# Tuning a nanobody against a Rickettsia BNR repeat-like domain protein

Let us begin with the starting design, a nanobody of 116 residues that lay against a largely hydrophobic patch on a BNR repeat-like domain protein from Rickettsia argasii. Every structure and binding effect here was computed, and none has been tested at the bench.

The target sequence, possibly one domain of the protein: MSSNPQIFQKGYRGFIQPTLVTGDSQNKIIMLVRPRKTDPLIPTYIHRSMSLDKGIHWNNLEPINLLNPDSAIDAINLSSNTLLLAYNRVINHLKSRNILSLAISYDEGLNYYPIIIKNSIYPEGDIEYSNILSEEYSYPAIIMNPDNNEIHVIYTFNRINLKHKVFQLLPK

The starting nanobody, numbered sequentially along its chain: QVQLVESGGGLVQPGGRLRLSCAASGFTTLNYVLQWYRQSPGTERELVAAIYIGINLVDYGDSVKGRFTISRDNAKTTVYLEMNSLKPEDTATYYCSAYQDDVDYWGRGTQVTVSS

Structure prediction before any mutation:
């Protein structure tokens, strides 16, 4: 697979908007990309590639076990093997951006365990609960402040406003 | 079999403090989130605090931020909610909830009443 391969499986018309995290060695970079969908009814997945040579060569894109509703993602390292991914969670394989969530991987982005951050069950601070399925939470940006162990997520709300959510990491 | 057992509720004066406990058992991995919700009669449930057990990531509802603190005892798999500077509007049934692998688990709830 080349450094920017395009794979056209059923329901896909490309991969865009990558995010990068580091691997467990100095030259190892992990790339996560969102799909571009052709049919909203066909499930599509976030894909992963890896470079062992600082991004000169990349292996084939492979799906990870997280659906994607044609929407942007962002990821950070929490440690060399552990990464945190912000993404839109999909329920019932429908195209939707009404749930913004986090997922964690302990193995450089191969396997993921979802975390719920906004609109998981009963969201707060928005217009009305009755409109929760009509809300859009998209284009996350995520950083970690190592000085105070805060995780900051900023995202677009309903394509008009920016919202900011802060999570705290507690010592073990 | 997953079990969530709340305790620590009670009657307290405004400005007082309480500590709620949720004993969680039956989880085979640490990849779950434990949450405190509260509900007053005639209202919808409100998220109070959450902790993702595997990484100790915590979050708070806006109405309690700075007053409530969530923590855990790793050895006993118990999660605590320290409630300080309690107000009458904090009066509610407080529920411990957990979420893992698309399954919601709920405790029976514990009553907190803040009144003079």
């Amino acid at each position: 697979m080349s450094s920017n391969p395009q794979i056209f499986q059923k329901g896909y018309r490309g991969f865009i908007q990558p995010t990068l995290v580091t691997g467990d060695s100095q030259n190892k970079i992990i790339m996560l990309v969102r799909p571009r969908k052709t049919d909203p009814l066909i499930p599509t997945y976030i894909h992963r590639s890896m470079s062992l040579d600082k991004g000169i060569h990349w292996n084939n894109l492979e799906p990870i076990n997280l659906l994607n509703p044609d929407s942007a993602i962002d990821a950070i390292n929490l440690s060399s093997n552990t990464l945190l991914l912000a993404y839109n969670r999909v329920i019932n394989h429908l195209k939707s951006r009404n749930i913004l969530s986090l997922a964690i991987s302990y193995d450089e982005g191969l396997n993921y365990y979802p975390i719920i951050i906004k609109n998981s069950i009963y969201p707060e601070g928005d217009i009305e609960y009755s409109n929760i399925l009509s809300e859009e939470y998209s284009y996350p940006a995520i950083i970690m402040n190592p000085d105070n162990n805060e995780i900051h997520v900023i995202y677009t709300f309903n394509r008009i406003n920016l919202k900011h959510k802060v999570f705290q990491l507690l010592p073990k | 079999q997953v079990q969530l057992v709340e305790s620590g509720g009670g009657l307290v004066q405004p400005g007082g403090r309480l500590r709620l406990s949720c004993a969680a058992s039956g989880f085979t991995t640490l990849n779950y989130v434990l949450q405190w919700y509260r509900q007053s009669p005639g209202t919808e449930r409100e998220l109070v605090a959450a902790i993702y057990i595997g990484i100790n990531l915590v979050d708070y509802g806006d109405s309690v931020k700075g007053r409530f603190t969530i923590s855990r005892d790793n050895a006993k798999t118990t999660v605590y909610l320290e409630m300080n500077s309690l107000k009458p509007e904090d009066t509610a049934t407080y529920y411990c909830s957990a979420y893992q692998d698309d399954v919601d688990y709920w405790g029976r709830g514990t009553q907190v009443t803040v009144s003079s």

The binder's CDR2 made most of the contacts. Its N56 and V58 formed backbone hydrogen bonds with the target's L170 and Q168, along the end of a strand. Between them, L57 rested on the target's I151, F167 and L169, and just beyond, D59 formed a salt bridge with the target's K165. The binder's Y52 leaned on the target's I115, and I55 on I104 and Y106.

CDR1 placed N31 against the target's Y113, while CDR3 set Y99 on the target's I116 and paired D102 with its R89. A script chose the mutations, each time altering the best design so far, which we will call the template. Mutations always refer to the binder.

## 1. N31H, G54T, L57Y and D59G

The bottom line on N31H, G54T, L57Y and D59G was much poorer predicted binding. The model could not place this mutant reliably, so we can reason only from the old contacts. Glycine at 59 could not keep the salt bridge to the target's K165, and tyrosine at 57 may have been too bulky for the spot among the target's I151, F167 and L169. The changes near the target's Y113 and Y106, at 31 and 54, could also have contributed. The template stayed.

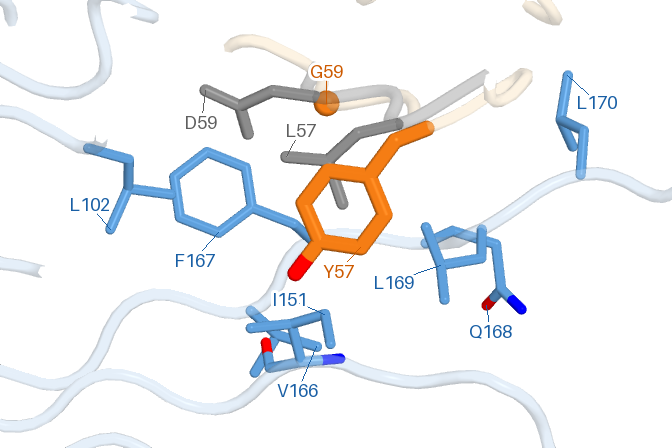
L57Y and D59G are laid onto the template's pose near the target's I151, F167 and L169, with old side chains gray, new ones orange and target residues blue. In every panel, a dashed line is a polar contact in that particular model; the text goes by what most predictions agree on, which may be fewer bonds.

## 2. N56D and D59E

So, the N56D and D59E mutant versus the template: the mutant was predicted to bind tighter. The pose shifted, yet both positions kept their partners. D56 still hydrogen bonded through its backbone to the target's L170, and E59 still reached K165 and lay against F167. An added negative charge and a longer acidic side chain may have suited the new seating, but the contacts did not explain the gain. This mutant became the template.

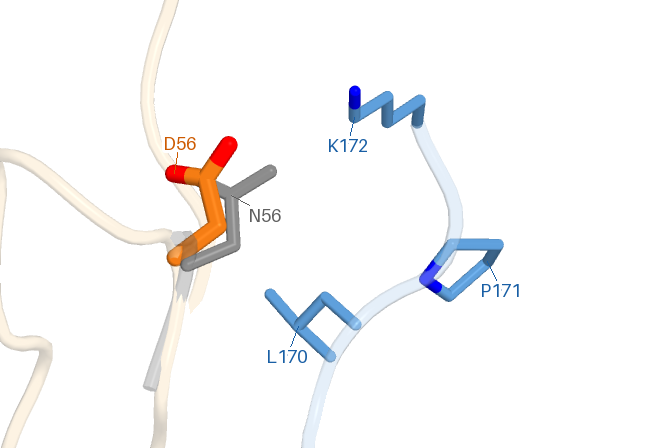
N56D is shown beside the target's L170, P171 and K172.

## 3. V58T and E59D

Per the model, binding after V58T and E59D moved sharply downward, and no dependable pose emerged. The binder's V58 had rested against the target's Q168 and L170. Threonine has nearly the same shape but trades a methyl for a hydroxyl, which may be less welcome beside a leucine. Since aspartate at 59 had already bridged to the target's K165 in the starting design, V58T was the likelier suspect, though it was not tested alone.

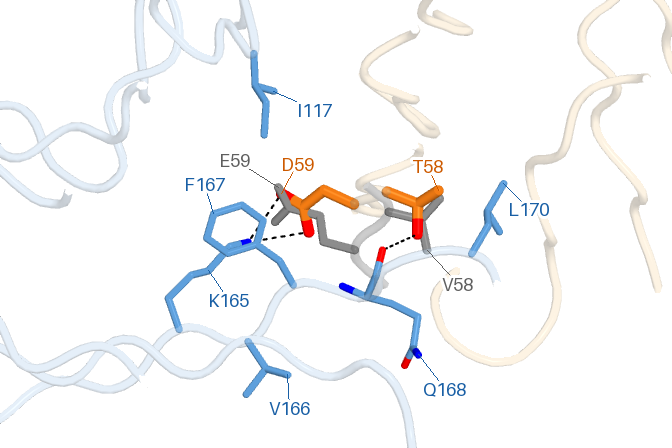
V58T and E59D are shown with the target's K165, F167, Q168 and L170.

## 4. N31T and Y52F

Once N31T and Y52F were in place, binding was expected to decrease relative to the template. In the template, the binder's N31 hydrogen bonded to the backbone of the target's P114, whereas the shorter T31 found no lasting partner. F52 covered the target's I115, I117 and F167 just as tyrosine had. The visible loss was therefore at 31, although a cost from removing the tyrosine hydroxyl could not be excluded.

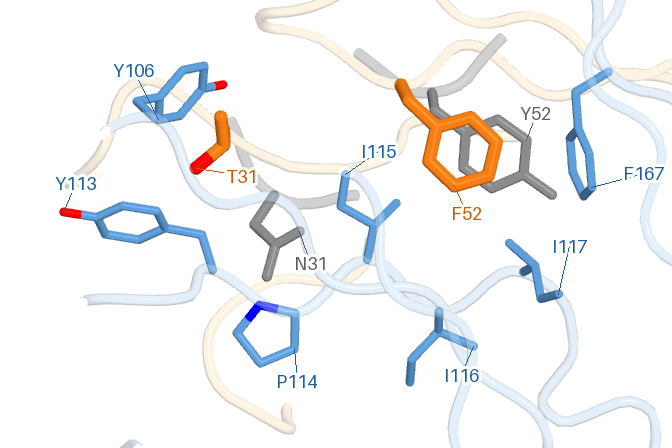
Y52F and N31T are shown with the target's P114, I115, I117 and F167.

## 5. Y52R and L57V

Y52R and L57V, when placed in the template, shifted predicted binding very unfavorably and left the pose uncertain. Consider where these residues had sat: Y52 on the target's I115, I117 and F167, and L57 on F167 and L169. Arginine would bring a charge onto that oily surface, and valine would reach less far into it. Together they probably undermined the hydrophobic center of the interface.

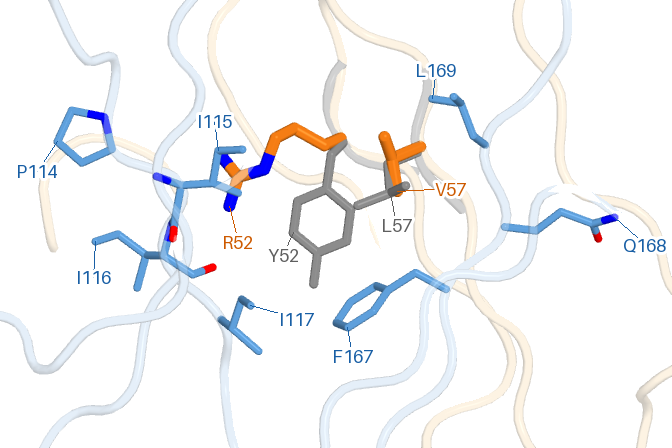
Y52R and L57V are laid onto the template's pose near the target's I115, I117, F167 and L169.

## 6. L30D, D56N, E59D and Y99D

With L30D, D56N, E59D and Y99D, the modelled binder plausibly bound the target worse. Position 30 had no stable contact either way, while 56 and 59 returned to their starting residues and kept their bonds to the target's L170 and K165. In CDR3, D99 gave up the tyrosine's contact with the target's I116 but formed a salt bridge with K118. The pose moved, and the binder's L57 reached the target's I151. Undoing the earlier successful pair may have been the cost, and a new salt bridge did not ensure a better design.

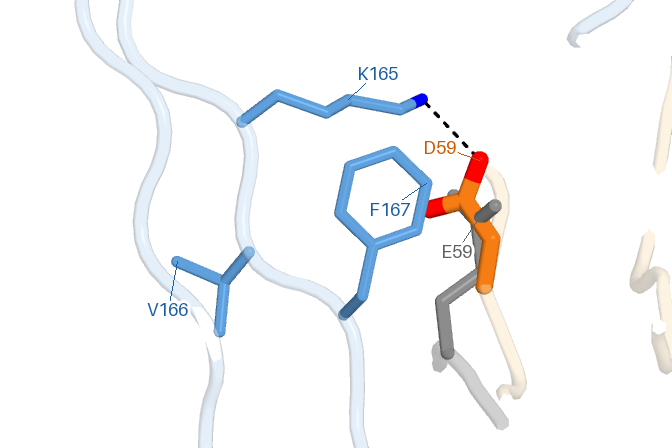
E59D is shown with the target's K165, V166 and F167.

## 7. V33T and Y52F

The bottom line on V33T and Y52F was greatly improved predicted binding. In CDR1, V33 had only grazed the target's I116. T33 hydrogen bonded to that residue's backbone and nestled against I116 and I117. Here a hydroxyl on a valine-sized side chain had a partner to satisfy it.

The binder resettled, with F52 now on the target's I104 and I115. Its N31 gained a hydrogen bond to the target's Y106 and contact with Y113, and its Q35 bonded to the backbone of the target's K118. In exchange, I55 left the target's I115, and D102 lost its salt bridge to R89. Because Y52F had also appeared in a losing mutant, T33 was a plausible driver, but the two may have worked together. Both were carried forward in the new template.

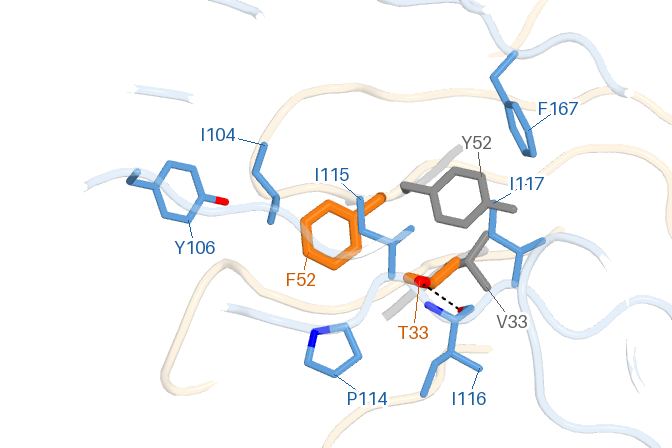
Y52F and V33T are shown with the target's I104, I115, I116 and I117.

## 8. N31M and D56W

So, the N31M and D56W mutant versus the template: the mutant was predicted to bind far more weakly. M31 lay against the target's Y106 and Y113 but lost the hydrogen bond to Y106. W56 kept the backbone bond to the target's L170 and found no new partner for its large ring. Elsewhere, the binder's T33 lost its packing on the target's I116, and its Y37 came away from K118 and S120. D102 regained the target's R89, which apparently did not make up for the loosening.

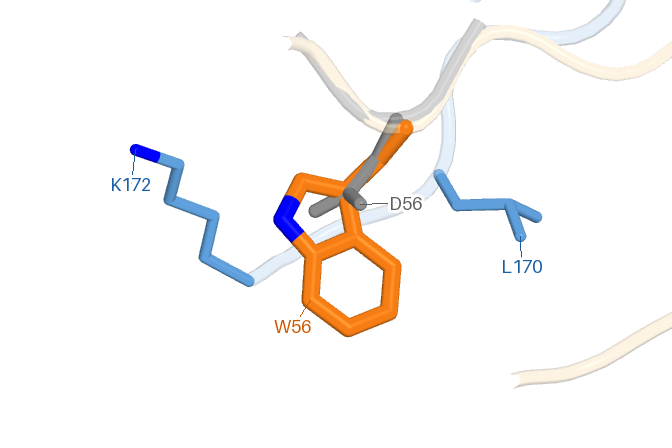
D56W is shown beside the target's L170 and K172.

## 9. T33M, Q35E, F52V and L57S

Per the model, binding after T33M, Q35E, F52V and L57S moved steeply downward, with no trustworthy placement on the target. Methionine lacked the hydroxyl that had bonded to the backbone of the target's I116, and Q35E altered the side chain that had bonded to K118. Valine and serine would also cover much less of the target's I104, I115, F167 and L169. Any of these losses could have mattered.

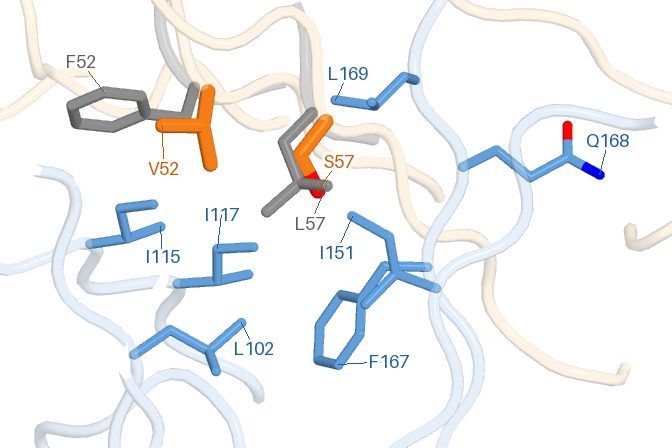
L57S and F52V are laid onto the template's pose near the target's I115, F167 and L169.

## 10. I55L, D56T, V58S and D104E

Once I55L, D56T, V58S and D104E were introduced, binding was expected to fall far below the template's, and the pose was again unresolved. The CDR2 changes reshaped the side chain on the target's I104 and Y106, removed a charge beside L170, and put a small polar residue against Q168 and L170. D104E lengthened the acid that had paired with the target's K118. Several modest substitutions may have added up to a poor fit.

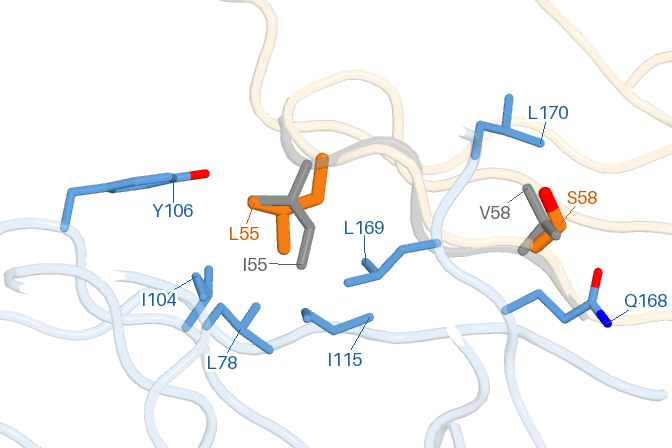
I55L and V58S are laid onto the template's pose near the target's I104, Y106, Q168 and L170.

## 11. V58T and Y99D

V58T and Y99D, when placed in the template, shifted predicted binding unfavorably. T58 kept the backbone pairing and added a hydrogen bond to the backbone of the target's Q168, but no longer packed against that residue. D99 stayed on the target's I116 and lost K118. The binder's T33 and Y37 slipped off the target's I117 and S120, respectively, while D102 recovered R89. The added polar contacts seemed not to repay the lost packing.

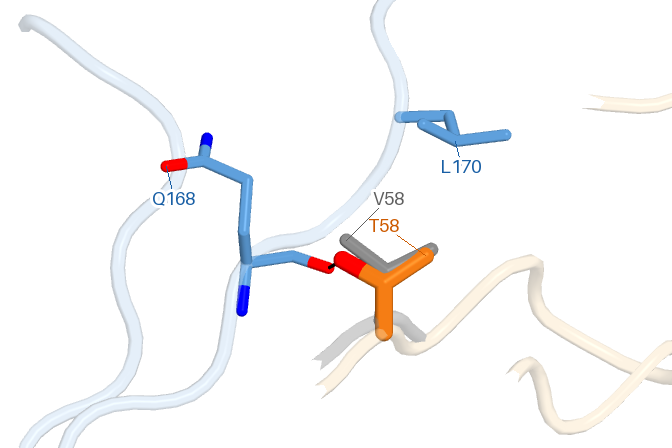
V58T is shown with the target's Q168 and L170.

## 12. N31T and D102S

With N31T and D102S, the model suggested a binder that held the target less well. D102 had sat close to the target's E124, and serine removed that like-charge pairing without making a stable contact of its own. Meanwhile, T31 stayed on the target's Y113 but lost the hydrogen bond to Y106. Both mutants carrying N31T had now lost a hydrogen bond and fared worse, suggesting that asparagine's longer polar side chain mattered.

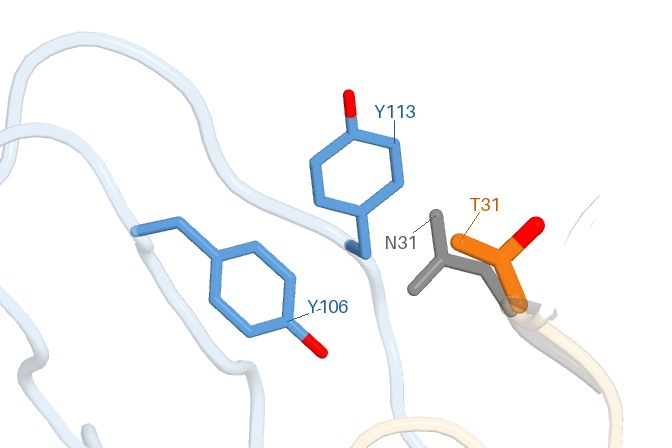
N31T is shown with the target's Y106 and Y113.

## 13. E59D, Y99D, D102Y and D104T

The bottom line on E59D, Y99D, D102Y and D104T was improved predicted binding. Y102 removed the negative charge near the target's E124 and spread its ring over R89, P114 and I116. D59 kept the target's K165 and F167, though it lost I117, and D99 stayed on I116. Both D99 and T104 gave up the target's K118, and the binder's Y37 left S120.

With so much surrendered, the new aromatic packing was the most appealing explanation, especially as E59D and Y99D had each appeared in losing mutants. Still, no mutant isolated D102Y. All four mutations passed into the new template.

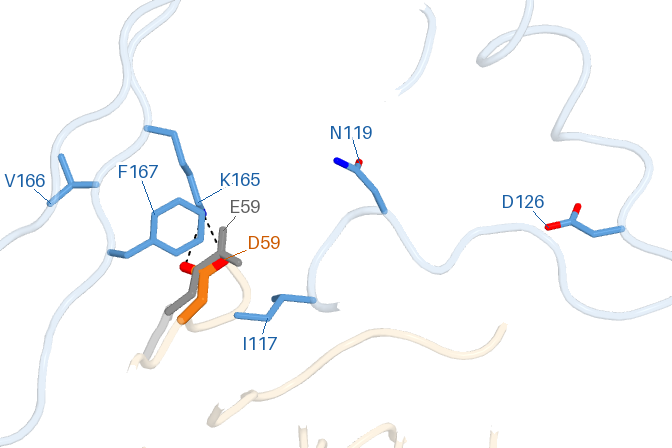
E59D is shown with the target's I117, K165 and F167.

## 14. F52Y and V58T

So, the F52Y and V58T mutant versus the template: the mutant was predicted to bind much more weakly. Y52 kept the target's I115 but left I104 for I117 and F167, its partners in an earlier template. T58 again traded packing on the target's Q168 for an extra hydrogen bond. The binder's N31 also lost packing on the target's Y106, and A50 lost I117. The added hydroxyls may have disturbed a close hydrophobic fit.

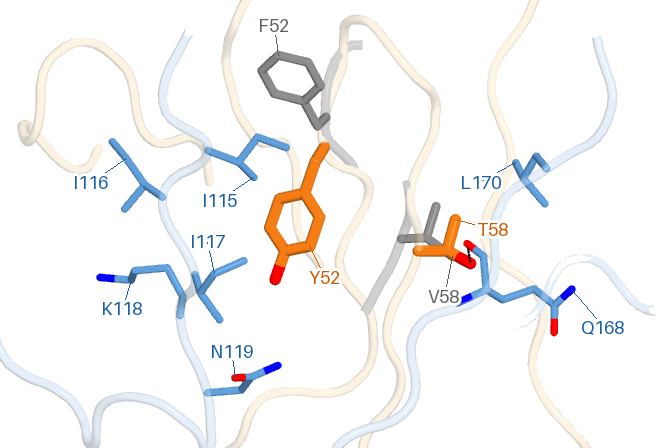
F52Y and V58T are shown with the target's I115, I117, Q168 and L170.

## 15. D56L and V58F

Per the model, binding after D56L and V58F moved strongly downward. Both residues kept their backbone hydrogen bonds and their packing, L56 with the target's L170 and F58 with Q168 and L170. The contacts therefore left the drop unexplained. Extra hydrophobic bulk along this strand brought no new partners, and the template stayed.

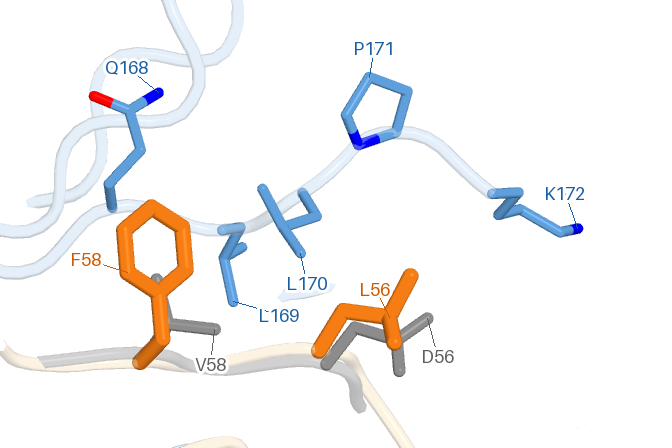
V58F and D56L are shown with the target's Q168, L169 and L170.

## What this target wants from a binder

The best design was mutant 13, with a confidently modelled interface and far better predicted binding than the start. It carried V33T, Y52F, N56D, Y99D, D102Y and D104T, with position 59 back at aspartate.

Its sequence: QVQLVESGGGLVQPGGRLRLSCAASGFTTLNYTLQWYRQSPGTERELVAAIFIGIDLVDYGDSVKGRFTISRDNAKTTVYLEMNSLKPEDTATYYCSADQDYVTYWGRGTQVTVSS

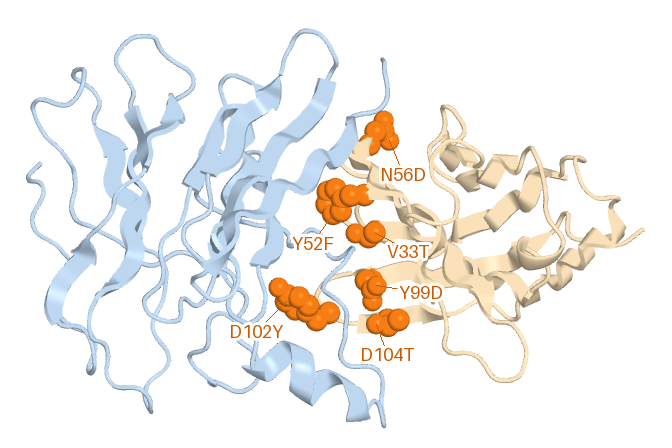
The final complex is shown with the target pale blue, the binder pale orange and the side chains that differ from the start as orange spheres.

The predictions favored a CDR2 paired by its backbone with the target's Q168 and L170, with aspartate at 56, valine at 58, and either acidic residue at 59 to meet the target's K165. They favored hydrophobic side chains beside that pairing: F52, I55 and L57 together covered the target's I104, Y106, I115, I151, F167 and L169.

In CDR1, they favored small polar residues with specific partners, N31 for the target's Y106 and T33 for the backbone of I116. In CDR3, they favored a tyrosine at 102 lying across the target's R89, P114 and I116, while salt bridges to R89 and K118 appeared dispensable.

Mutations always came in groups, so the warnings are inferences too. The predictions argued against charge or a small side chain at 52, large hydrophobic residues at 56, and the replacements tried for N31, L57 and V58. Above all, they favored adding a hydrogen bond where it came with closer packing, as at 33, and avoiding one that came at the expense of packing, as at 58.